User: Which surface does this 70-residue minibinder cover on its target, a MIP18 family-like domain-containing protein from Cyanophyceae?

Target: MNNSLKTKEDVIALVQTKMNEVYDPCGLARGLSIGMVDMGLICSIDVEPVDNTWKVFLRIRFTSAGCEYFPYFEREIRERLEVYQQIESISLEWDKNMDWTPENLSEVAKSKLEEHNEKLLSAALQRQQLR

Starting binder: NDLEELIYDFAQYSYYGPYGYYMALKIVAEERGDKKAAKEYEEKAKKVHPSGYFPEKTKKKIVEIVRRQN

Reply: The binder's first and fourth helices lie along the target's helical stretch from K110 to Q128, while its loops reach patches around target D24 and W100. All structures and outcomes here are computed, and none is confirmed by experiment.

User: With the starting binder as the incumbent, the design to beat, what does F10L do?

Reply: The modelled interaction gets far weaker. Binder F10, in the first helix, rests against target N117, L120 and L121. Leucine is also hydrophobic, yet no reliable binding pose emerges, suggesting that this patch needs the broad ring.

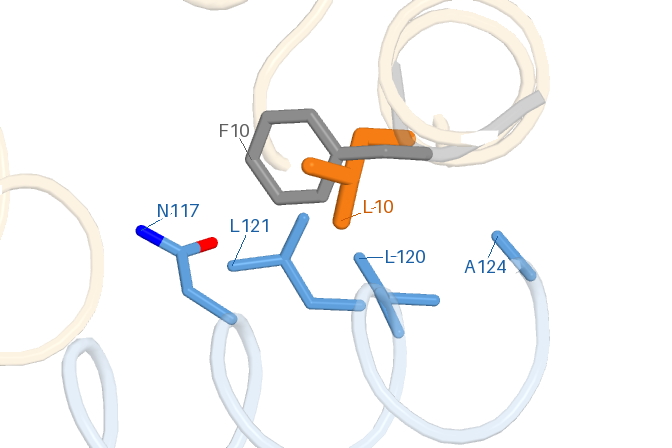
F10L overlaid on the incumbent's pose near target N117, L120, L121 and A124, with the old side chain gray, the new one orange and target residues blue. Each close-up shows one of several predicted models, with close polar atoms joined by dashes; a bond that most other predictions lack is treated as absent in the text.

User: What about V63I?

Reply: It brings a large predicted loss, leaving the binder's placement uncertain. Binder V63, in the fourth helix, has no steady target contact, so contacts don't explain this. The extra methyl group might disturb the binder's own packing.

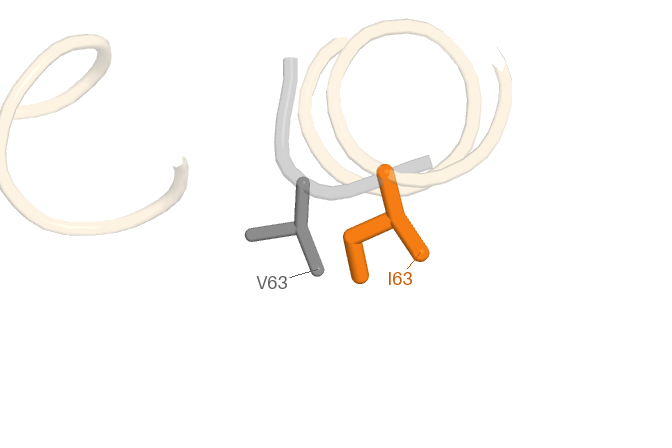
V63I, with no target residue close enough to draw.

User: And D9N together with Y15H?

Reply: Predicted binding is greatly reduced, with no dependable pose. In the incumbent, first-helix D9 touches target A124 and forms a salt bridge with R127. Binder loop residue Y15 hydrogen-bonds to target D24 amid C26, G27, L32, M39 and L113. Asparagine removes the charge and histidine shortens the reach, so either change could be responsible.

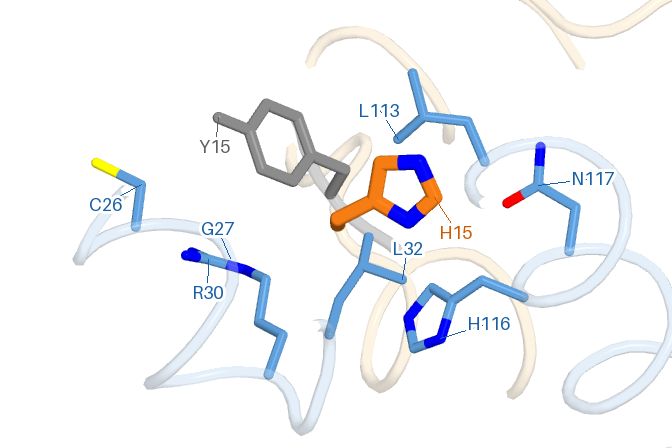
Y15H overlaid on the incumbent's pose, near target C26, G27, L32 and L113.

User: How does L6F fare?

Reply: The modelled interface deteriorates sharply. Binder L6, in the first helix, fits against target A124, L125 and Q128. The mutant cannot be placed confidently, perhaps because a rigid ring is too bulky between these helices.

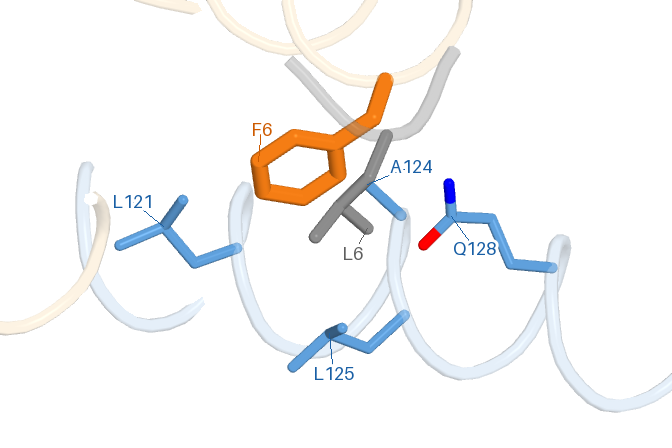
L6F beside target L121, A124, L125 and Q128.

User: What happens with I27V and K61R?

Reply: Predicted binding is improved, and this mutant becomes the incumbent. In the binder's fourth helix, R61 keeps lysine's contact with target L121 and adds packing and a salt bridge with E118. Binder Y15 also gains packing against target D24. Position 27, in the second helix, has no steady target contact before or after. Arginine's longer reach toward the glutamate is a plausible cause, but neither change is tested alone.

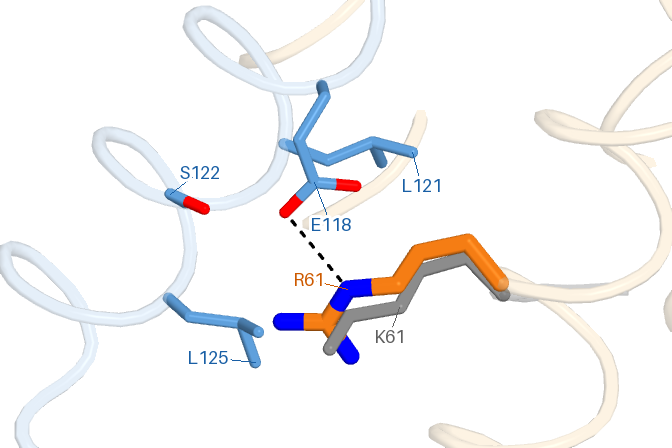
K61R beside target E118, L121, S122 and L125.

User: What does Y15G do?

Reply: It is expected to hurt badly, and no convincing pose remains. Glycine has neither the hydroxyl that bonds to target D24 nor the ring that fills the surrounding pocket. It may also loosen the binder's loop.

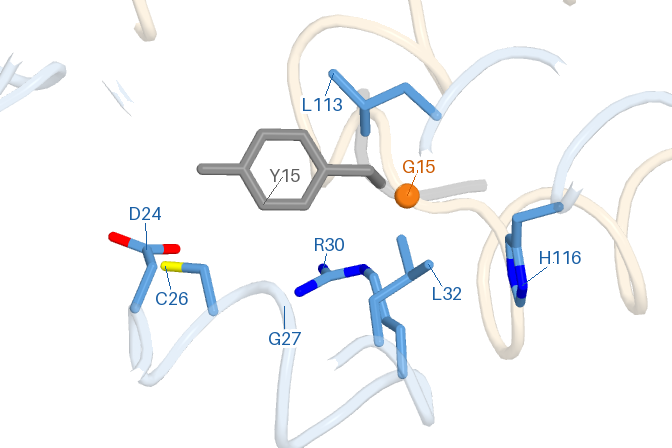
Y15G near target D24, C26, G27, L32 and L113.

User: How about H49R with T58V?

Reply: The predicted loss is large, and the binder has no settled placement. Its loop residue H49 normally hydrogen-bonds to the backbone of target T63 and leans on W100, while its fourth-helix T58 hydrogen-bonds to target N117. Arginine may not fit histidine's space, and valine lacks threonine's hydroxyl, but the two effects cannot be separated.

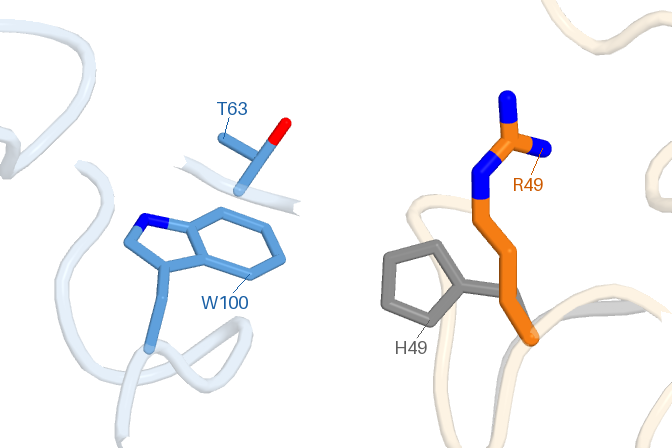
H49R overlaid on the incumbent's pose, beside target T63 and W100.

User: And D2N?

Reply: Predicted binding is essentially unchanged. At the start of the binder's first helix, both residues make a backbone hydrogen bond with target Q128, which probably explains why the charge matters little. The incumbent keeps D2.

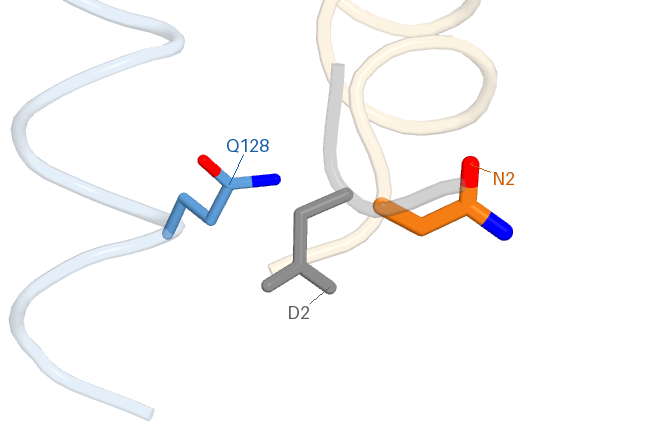
D2N beside target Q128.

User: What comes of E5K?

Reply: The modelled interaction stays about as strong, so the change is not kept. Binder E5, in the first helix, has no steady target contact in this incumbent, and lysine only grazes target R131. So little contact may be why reversing the charge is tolerated.

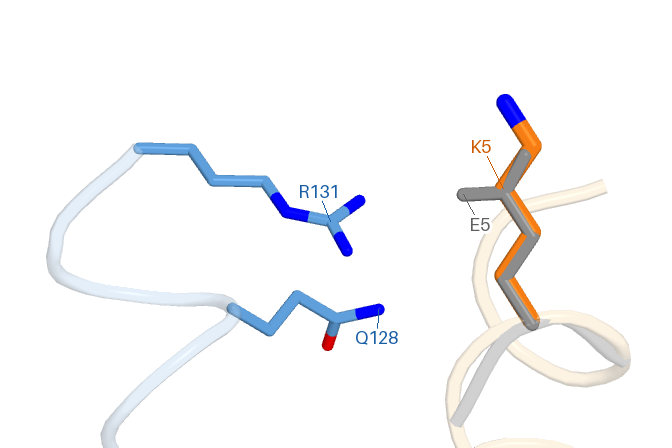
E5K near target Q128 and R131.

User: What about L6Y plus Y13V?

Reply: Together they make the modelled interaction far weaker, with no trustworthy pose. Tyrosine at binder position 6 may crowd target A124, L125 and Q128, as phenylalanine may. Further along that helix, valine removes the ring of Y13, which lies against target L120. Either or both could contribute.

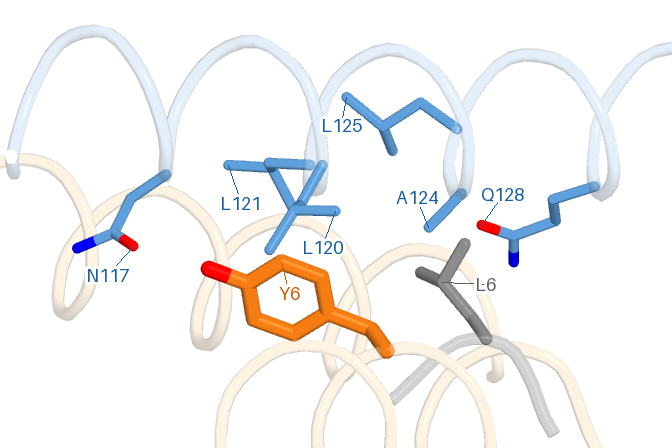
L6Y near target L121, A124, L125 and Q128.

User: How does F10A do?

Reply: Predicted binding is much reduced, and the binder's position becomes uncertain. Alanine's methyl group probably leaves target N117, L120 and L121 largely uncovered.

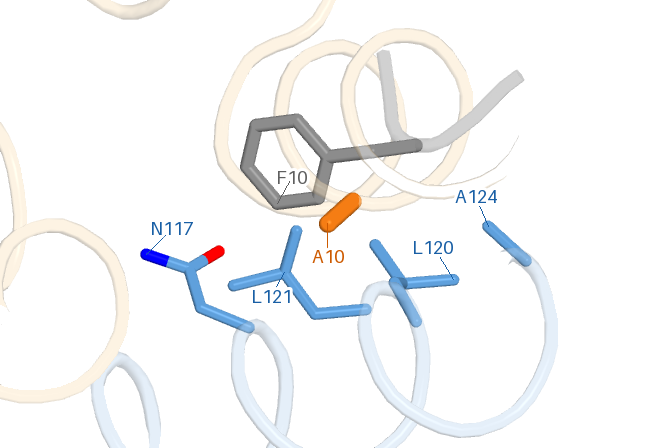
F10A overlaid on the incumbent's pose, near target N117, L120, L121 and A124.

User: And F10V?

Reply: This too is a large predicted loss, without a reliable pose. Valine is short and less suited to a helix, but helix-friendly leucine and alanine also lose. The likelier common cause is the missing ring against the target's leucines.

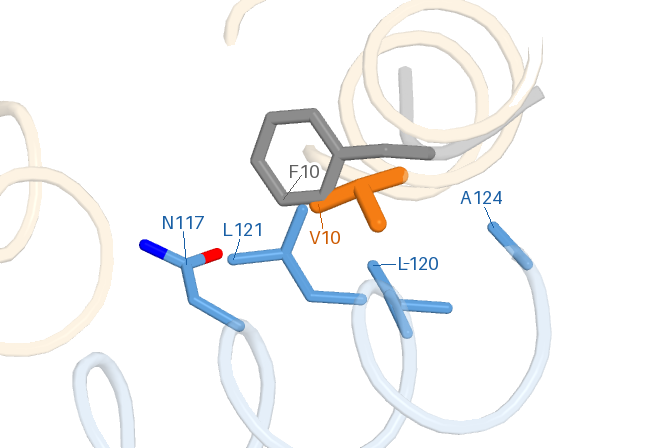
F10V overlaid on the incumbent's pose, near target N117, L120, L121 and A124.

User: What does Y13T do?

Reply: It is expected to hurt, though less severely. Binder T13 retains the backbone hydrogen bond with target H116 and the contact with L120, and binder Y53 gains a hydrogen bond to target E114. Those contacts don't explain the loss. Threonine may bury less surface or suit the helix less well.

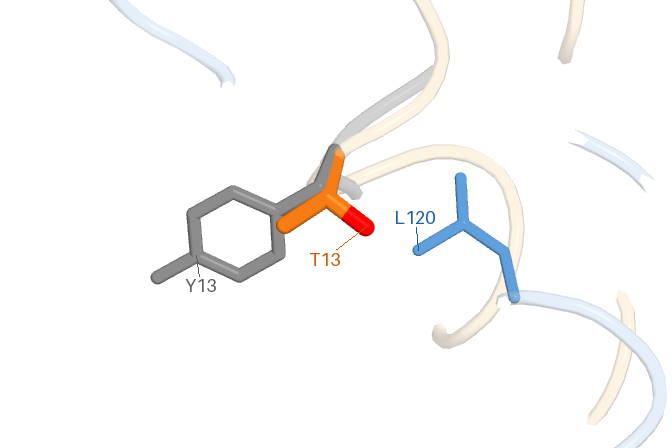
Y13T beside target L120.

User: What about F10L combined with S14A?

Reply: The modelled interface deteriorates greatly, leaving no clear pose. In the incumbent, loop residue S14 makes a backbone hydrogen bond with target R30, which alanine could in principle keep. F10L alone already causes a large predicted loss, so this shows only that S14A does not rescue it.

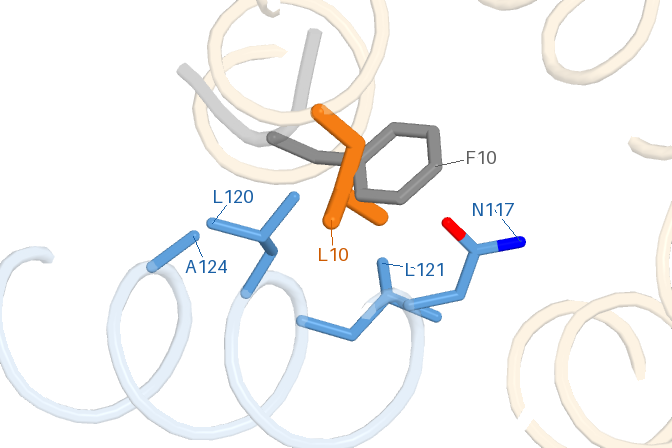
F10L from the double mutant, overlaid on the incumbent's pose near target N117, L120, L121 and A124.

User: How does Y16F fare?

Reply: The modelled interaction gets stronger, making this mutant the incumbent. Tyrosine at this binder loop position touches target L113, whereas phenylalanine lies against target W100. Without its hydroxyl, the ring may settle more easily against the largely nonpolar tryptophan.

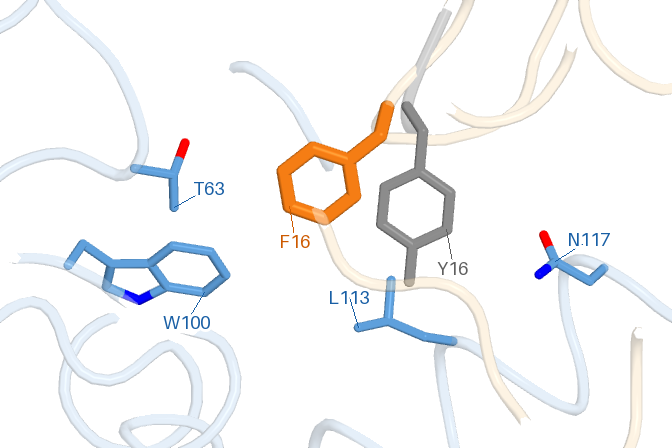
Y16F near target T63, W100, L113 and N117.

User: And G20D?

Reply: It gives a predicted gain and is carried forward. Neither glycine nor aspartate at this position in the binder's second helix makes a steady target contact, so contacts offer no direct explanation. Replacing a flexible glycine may steady the helix and the nearby binding loop.

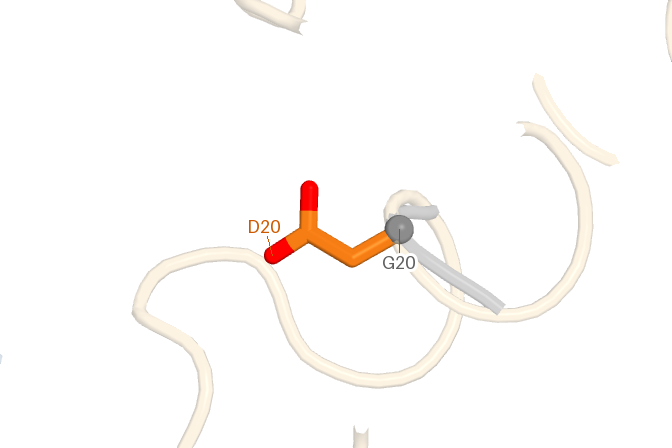
G20D, with no target residue close enough to draw.

User: Which design is best overall?

Reply: It carries Y16F, G20D, I27V and K61R. Its predicted binding is greatly improved over the start, and its interface is modelled with confidence. It also shows a salt bridge from binder E5 to target R131, a hydrogen bond from binder Y15 to target T63, and binder S51 against target T101.

Final binder: NDLEELIYDFAQYSYFGPYDYYMALKVVAEERGDKKAAKEYEEKAKKVHPSGYFPEKTKKRIVEIVRRQN

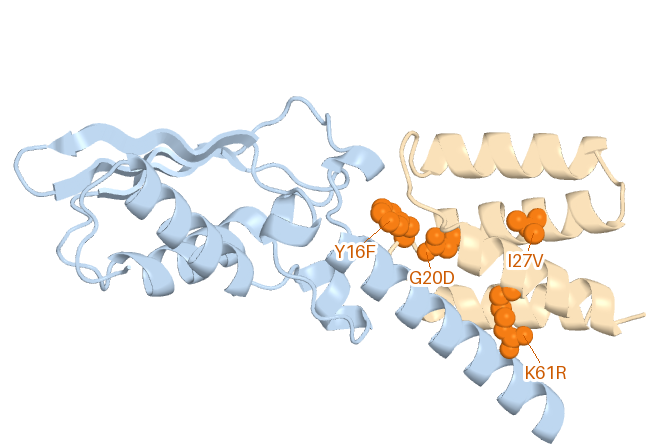
The whole final complex, with the target pale blue, the binder pale orange and side chains that differ from the start as orange spheres.

User: What does this target want from a binder?

Reply: Along the target's helix, the predictions favor hydrophobic side chains of the right size: binder F10 against target L120 and L121, binder L6 against target A124 and L125, and binder Y13 against target L120. In the binder's loop, they favor tyrosine at 15, whose hydroxyl can reach target D24, and phenylalanine at 16, against target W100.

The favored design also pairs binder D9 and R61 with target R127 and E118, and keeps the hydrogen bonds of binder H49 and T58, although these four positions are tested only in double mutants. Away from the interface, the predictions prefer aspartate to glycine at binder position 20 and valine to isoleucine at 63.

Binder positions 2 and 5 tolerate the changes tried. The predictions argue against smaller side chains at 10, 13 and 15, and against aromatic rings at 6.